User: The target is the sporulation lipoprotein YhcN/YlaJ from Bacillaceae: MKGFISGMIVLCLLAGCQNLTGATPDVKPMQLQENAIIIQDQADEAKKIVLSMEEVVEIKGVSDNDDNIYLAPRVKHFDRFRLKEIRKTGFDSVKKRYPDATVFLSTDQKIFMELEKLEKELKNRTISEQRLKKELKKLEDMMKG

The starting binder is an antibody Fv: VH: QVQLQESGPGLVKPSETLSLTCTVSGFSVSKSAWHWVRQAPGKGLEWLGVIREDGSTNYNTPFTSRLTISVDTSKNQFSLKLSSVTAADTAVYYCARPLTKDGGHWGQGTLVTVSS VL: EIVLTQSPDFQSVTPKEKVTITCRASQSILRYLHWYQQKPDQSPKLLIKHAIYLLSGIPSRFSGSGSGTDFTLTINSLEAEDAATYYCQQRFEAIITFGQGTKLEIK

The predicted pose of the binder on its target:
Amino acid sequence: MKGFISGMIVLCLLAGCQNLTGATPDVKPMQLQENAIIIQDQADEAKKIVLSMEEVVEIKGVSDNDDNIYLAPRVKHFDRFRLKEIRKTGFDSVKKRYPDATVFLSTDQKIFMELEKLEKELKNRTISEQRLKKELKKLEDMMKG
Amino acid sequence: QVQLQESGPGLVKPSETLSLTCTVSGFSVSKSAWHWVRQAPGKGLEWLGVIREDGSTNYNTPFTSRLTISVDTSKNQFSLKLSSVTAADTAVYYCARPLTKDGGHWGQGTLVTVSS
Amino acid sequence: EIVLTQSPDFQSVTPKEKVTITCRASQSILRYLHWYQQKPDQSPKLLIKHAIYLLSGIPSRFSGSGSGTDFTLTINSLEAEDAATYYCQQRFEAIITFGQGTKLEIK
Repeated sequence: MKGFISGMIVLCLLAGCQNLTGATPDVKPMQLQENAIIIQDQADEAKKIVLSMEEVVEIKGVSDNDDNIYLAPRVKHFDRFRLKEIRKTGFDSVKKRYPDATVFLSTDQKIFMELEKLEKELKNRTISEQRLKKELKKLEDMMKG
Repeated sequence: QVQLQESGPGLVKPSETLSLTCTVSGFSVSKSAWHWVRQAPGKGLEWLGVIREDGSTNYNTPFTSRLTISVDTSKNQFSLKLSSVTAADTAVYYCARPLTKDGGHWGQGTLVTVSS
Repeated sequence: EIVLTQSPDFQSVTPKEKVTITCRASQSILRYLHWYQQKPDQSPKLLIKHAIYLLSGIPSRFSGSGSGTDFTLTINSLEAEDAATYYCQQRFEAIITFGQGTKLEIK
């Protein structure tokens, strides 16, 4: 059971199931809360929620102080035919936790890379609040395209 | 320019069902989560529950057996039903979208009195 | 359920003085704490979200601080228009709770 060994029996004995999903103890989403110029609590928790999905191997995301959450999961190669379903499940899971947040979730690689860049700039304090909002609005428009 | 307005009877008899509707203008009811909050005369704010875009709800613990929140997308409304009311349910009832960048959108509130 | 306890329940205050209102959570809520102002016969108005972010249009004399379990709302120089009841609210978990409220009156 090679596909199921990535998920289960031998792997549960070893706790290795996590190692085959890309969501291992050593591979955690970047947590920005204590080092960012804008509080990132919502995005930090939302990234954990979405990363808990079996299909998701990596996640990038930021939030602003207007309750907008921007997320880009990276999905297992074999699950890429189900991207619409995965996006909906991820969106719904975050909305269950944060019903009043506006959630923008995309599986587009360009958006993933842009969010990764923003995560680094927030952590390094090299982006202003005004520029962050401008960049997030740009990403939001790309996500609607 | 999002506006919320509560409507419904101001007087409800004990043991009956309190039913209120919130009419949403300037925004689609299907694209946000919506809350009900109440305030007994002279008392503090009490959160009742929320309904999300997918129709899922969370209710405050004391109300889980009596409260129903629902959405009518055709009328752009969401509603509250609270069954088996008593005098303790007398309050001003607010519908709300409480955490937006402009301070939230609240209805003006409607007083519902539970009395014989 | 997360209980929020405000202090004081009531305070009579002279204009221009500094006012401090506290909110204590029964467990850590990180920074998912929001402050509301409610004047008589009005709907609540959000002042501060996520403990420290002052909303646009709110006077700069208002500020918030804290994280975890202990939070503070400060009014640095009280104005007559600040007479109101103030509520803290947590949104850390799915069930939302408010503090019991702090009523400020002008002497």

Where does it sit?

Model: VH covers target Lys95, Lys96, Pro99 and Asp100, where a helix runs into a loop. VL lies mainly against target Ile39, Asp41, Gln42, Asn65, Asp67 and Tyr98. Binder residues are marked VH or VL and numbered sequentially along each chain. All structures and outcomes here come from computational prediction, not from an assay.

User: The first trial is VL Arg31Tyr + VL Arg91His. How does it compare with the parent, the best design so far?

Model: VL Arg31 in CDR-L1 rests on target Ile39 and forms a salt bridge with target Asp41, while VL Arg91 in CDR-L3 pairs with target Asp100. The combination is predicted to be deleterious. The variant cannot be placed reliably, so the cause stays open.

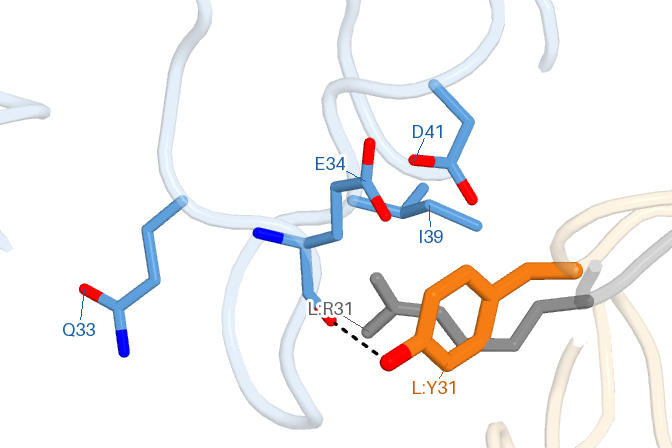
VL Arg31Tyr is shown with the old side chain gray, the new one orange, and target residues, including Ile39 and Asp41, blue. The close-ups each come from a single predicted structure, whose polar contacts are dashed; the text goes by what most predictions agree on, which may be fewer bonds.

User: What about VL Arg91Asn alone?

Model: This replaces the same arginine paired with target Asp100. The predicted gain is large, and the variant becomes the parent. Asparagine only grazes target Arg97 and Asp100, and VH Arg52 now leans on target Lys95. Arginine's bulk may have cost more than its salt bridge returned.

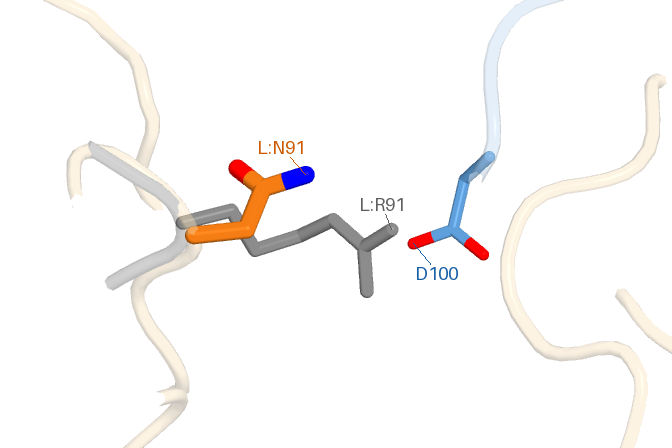
VL Arg91Asn appears beside target Asp100.

User: And VH Val50Trp + VL Lys49Tyr?

Model: VH Val50 in CDR-H2 sits against target Pro99, and framework VL Lys49 makes a salt bridge with target Asp67. The predicted effect is strongly negative, with no dependable placement. Crowding or the lost charge pair could be responsible.

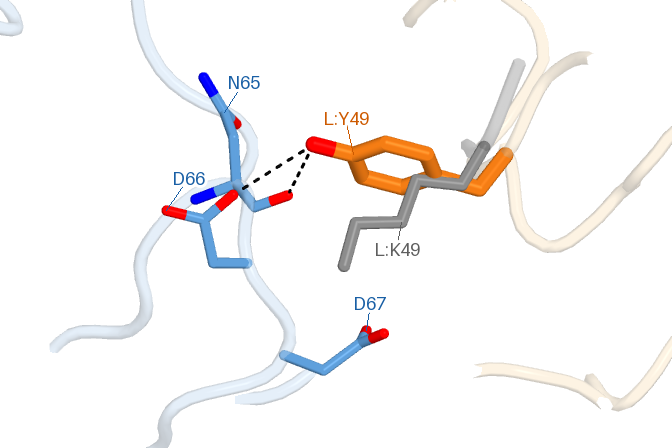
VL Lys49Tyr is drawn with target Asn65, Asp66 and Asp67.

User: What does VH Ala33Ser do?

Model: This CDR-H1 alanine also touches target Pro99. The substitution gives a large predicted loss. The resulting geometry is uncertain, but a hydroxyl probably sits poorly against proline's nonpolar ring.

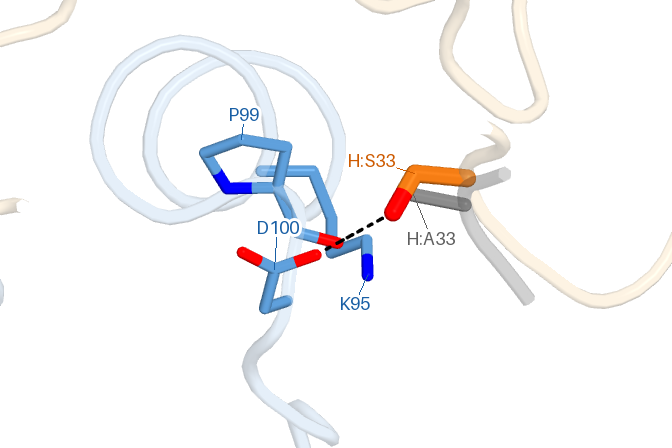
VH Ala33Ser appears near target Lys95, Pro99 and Asp100.

User: How about VH Asp54Glu + VL Leu30Tyr?

Model: VH Asp54 in CDR-H2 lies against the like-charged target Asp92, and VL Leu30 in CDR-L1 brushes target Asp41. The pair is predicted to be strongly deleterious. Glutamate remains beside target Asp92, and tyrosine finds no stable partner. Charge repulsion may contribute, but the contacts do not explain so large a loss.

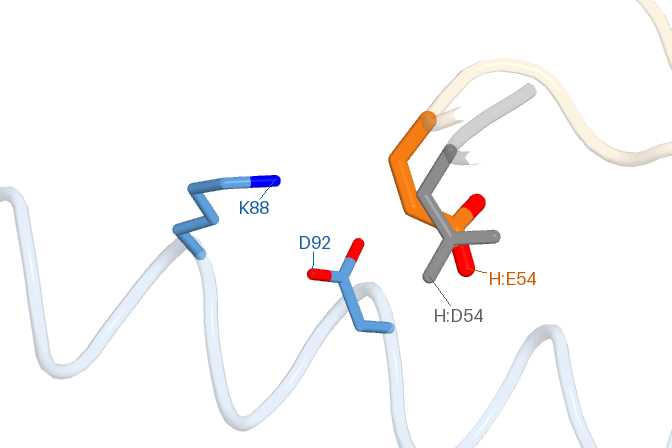
VH Asp54Glu is shown with target Lys88 and Asp92.

User: What happens with VL Tyr53Phe + VL Asn91Ile?

Model: VL Tyr53 in CDR-L2 hydrogen-bonds to the target Ile37 backbone and covers target Ile39 and Asn65. VL Asn91 skims target Arg97 and Asp100. The predicted effect is negative. Phenylalanine keeps the packing without the hydrogen bond, and isoleucine grazes only target Arg97. Losing polarity at either position might be the cost.

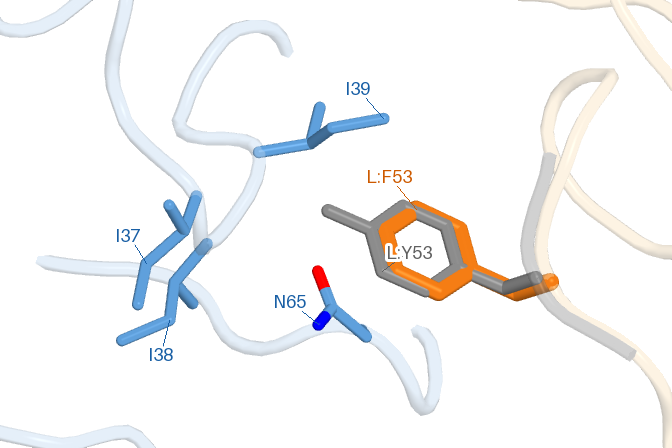
VL Tyr53Phe appears with target Ile37, Ile39 and Asn65.

User: And VL Tyr32Thr?

Model: This CDR-L1 tyrosine contacts target Asp41, Gln42 and Tyr98, hydrogen-bonding to Tyr98 and the Gln42 backbone. The substitution is predicted to be neutral, so the parent stays. Threonine makes no lasting contact, while VL Leu30 settles onto target Asp41, perhaps compensating. Despite its contacts, the ring seems dispensable.

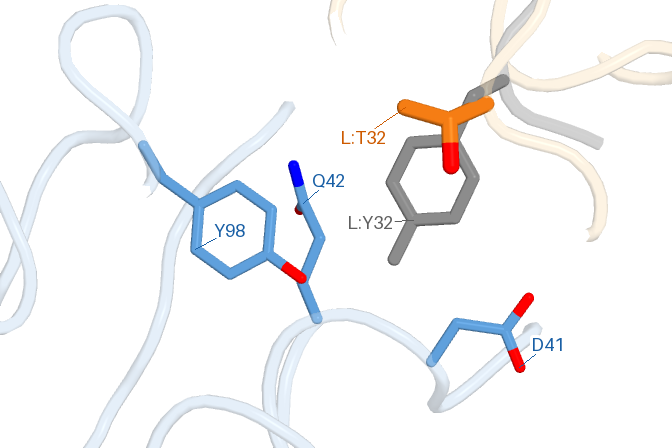
VL Tyr32Thr is drawn beside target Asp41, Gln42 and Tyr98.

User: What about VH Arg52Tyr?

Model: This CDR-H2 arginine lies along target Lys95 and Lys96 and hydrogen-bonds to their backbone. A large loss is predicted. Tyrosine touches target Lys96 and Pro99 without those bonds, and its rigid ring may fit too poorly to make up for them.

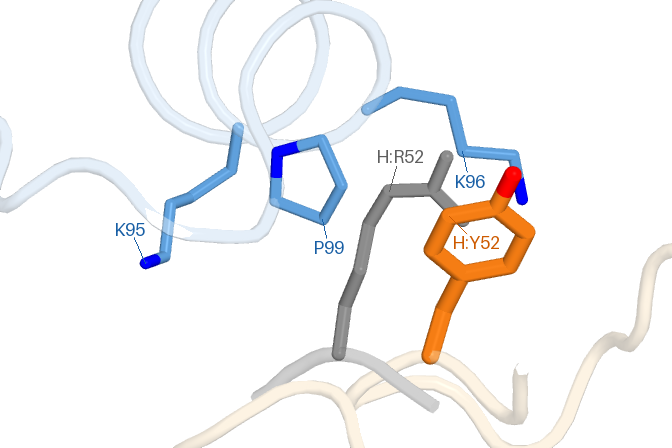
VH Arg52Tyr appears with target Lys95, Lys96 and Pro99.

User: How does VL Tyr32Asp + VL Lys49Ala fare?

Model: The tyrosine meets target Asp41, Gln42 and Tyr98, and the lysine pairs with target Asp67. The predicted effect is strongly negative, and no trustworthy complex emerges. Both substitutions make VL more negative near target aspartates, a plausible source of repulsion.

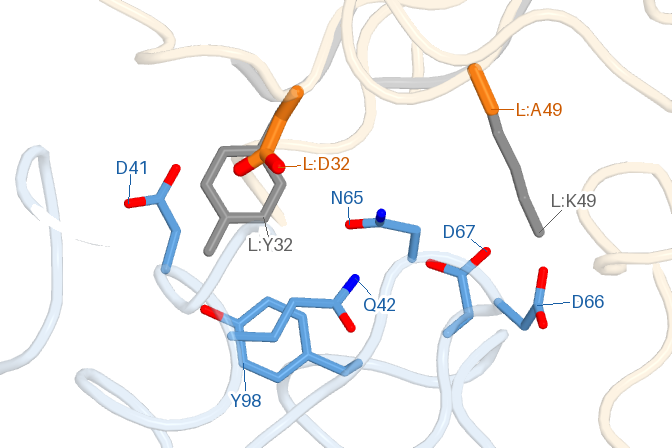
VL Tyr32Asp + VL Lys49Ala is overlaid on the parent's pose near target Asp41, Gln42, Asp67 and Tyr98.

User: And VH Val50Ala + VL Tyr53Arg?

Model: The valine touches target Pro99, while the tyrosine engages target Ile37, Ile39 and Asn65. This trial is predicted to be strongly deleterious. Its binding mode is unresolved, though either substitution could weaken nonpolar packing.

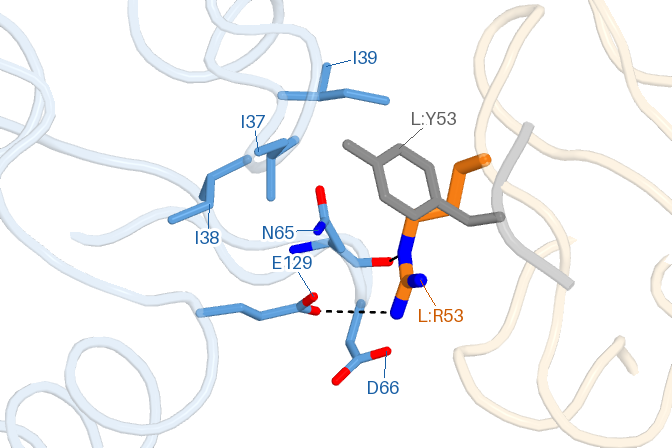
VL Tyr53Arg is shown near target Ile37, Ile39 and Asn65.

User: What about VH Asn58Trp + VL Lys49Ser?

Model: VH Asn58 in CDR-H2 just reaches target Lys96, and VL Lys49 pairs with target Asp67. The result is a large predicted loss, without a reliable structure. Removing the salt bridge is a suspect, but the tryptophan's part cannot be separated.

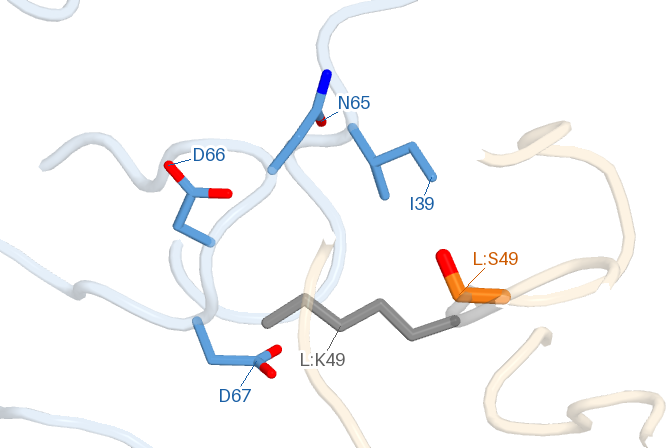
VL Lys49Ser appears beside target Asn65, Asp66 and Asp67.

User: What does VH Leu99Tyr do?

Model: This CDR-H3 leucine rests against target Asp100. The predicted effect is negative. Tyrosine touches the same residue, so the contacts offer no explanation.

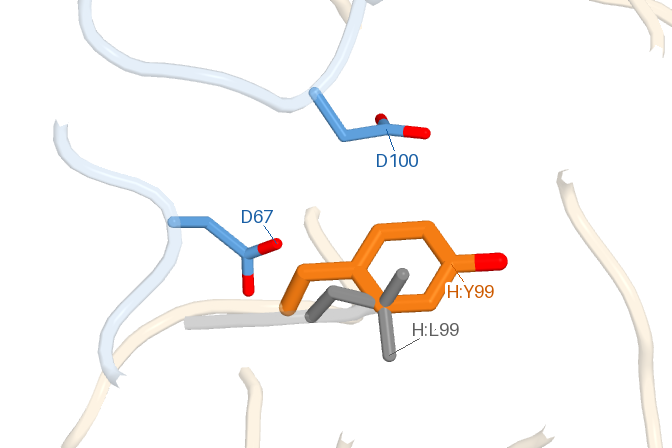
VH Leu99Tyr is drawn with target Asp67 and Asp100.

User: How about VH Arg52Leu + VH Pro98Phe?

Model: The arginine bonds to the backbone of target Lys95 and Lys96, while the CDR-H3 proline hardly reaches target Asp100. The pair is predicted to be beneficial and becomes the parent. Leucine meets target Pro99, phenylalanine lies against target Asp100, and VL Lys49 and VL His50 regain hydrogen bonds to target Asn65 and Gln42, respectively. Better packing may outweigh arginine's lost bonds, though neither substitution can be credited alone.

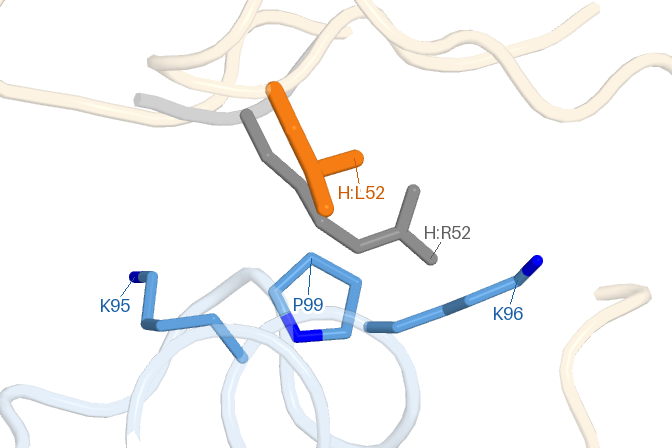
VH Arg52Leu is shown with target Lys95, Lys96 and Pro99.

User: And VH Asn58Trp + VL Lys49Asn?

Model: In this parent, VH Asn58 has no regular partner, and VL Lys49 engages target Asp67 and the target Asn65 backbone. A loss is predicted. Tryptophan lies on target Lys96 and bonds to its backbone, while VL Asn49 keeps only the Asn65 bond. The added contacts may not repay the missing salt bridge and VL His50's lost hold on target Gln42.

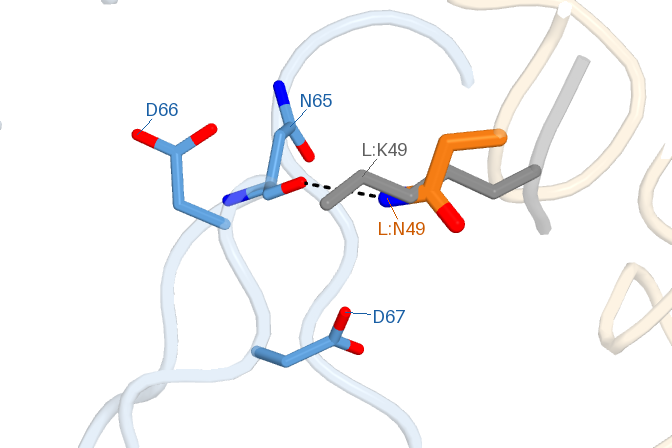
VL Lys49Asn appears with target Asn65, Asp66 and Asp67.

User: What happens with VL Tyr32Leu + VL Tyr53Leu?

Model: VL Tyr32 covers target Asp41, Gln42 and Tyr98, VL Tyr53 covers target Ile39 and Asn65, and both form hydrogen bonds there. The predicted effect is positive, and both substitutions are kept. The leucines preserve the packing without those bonds, while VL His50 gains contact with target Ile39 and VL Phe92 with target Glu45. Together, the smaller side chains may let VL sit more snugly.

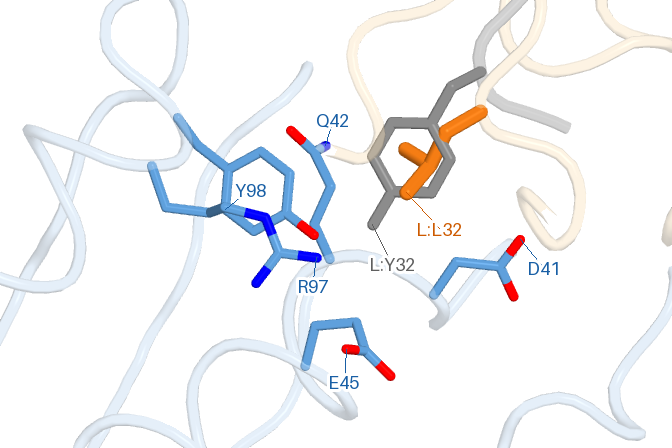
VL Tyr32Leu is drawn with target Asp41, Gln42, Glu45 and Tyr98.

User: Which design ranks highest overall?

Model: It carries VH Arg52Leu + VH Pro98Phe + VL Tyr32Leu + VL Tyr53Leu + VL Arg91Asn, with a confidently modelled interface and a large predicted gain over the start.

Its sequence is: VH: QVQLQESGPGLVKPSETLSLTCTVSGFSVSKSAWHWVRQAPGKGLEWLGVILEDGSTNYNTPFTSRLTISVDTSKNQFSLKLSSVTAADTAVYYCARFLTKDGGHWGQGTLVTVSS VL: EIVLTQSPDFQSVTPKEKVTITCRASQSILRLLHWYQQKPDQSPKLLIKHAILLLSGIPSRFSGSGSGTDFTLTINSLEAEDAATYYCQQNFEAIITFGQGTKLEIK

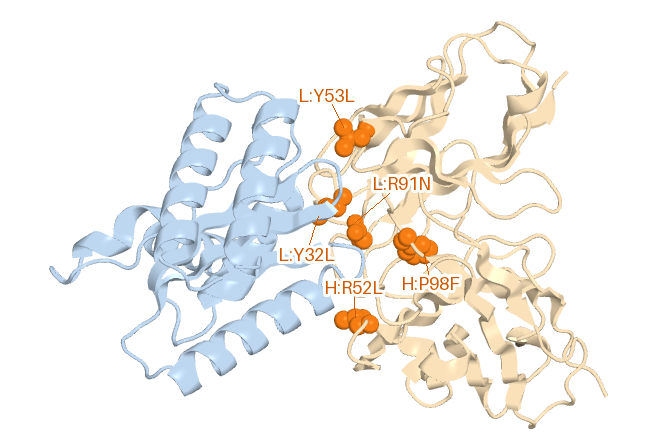
The whole complex shows the target in pale blue, the binder in pale orange, and side chains differing from the start as orange spheres.

User: What does this target want from a binder?

Model: The predictions favor nonpolar side chains around target Pro99, supplied by VH Ala33, Val50 and Leu52. At target Asp100, they favor a hydrogen bond from VH His35 and packing from VH Phe98 and Leu99, with a small, neutral asparagine at VL 91 preferred to a salt-bridging arginine. Leucines at VL 32 and 53, tested together, suit the surface around target Tyr98 and Ile39.

A positive charge facing target Asp67 also looks worthwhile: every trial replacing VL Lys49 gives a predicted loss, although each includes another substitution. The predictions argue against serine at VH 33, against tyrosine at VH 52 or 99, and, more tentatively, against making VL more negative near the target's aspartates.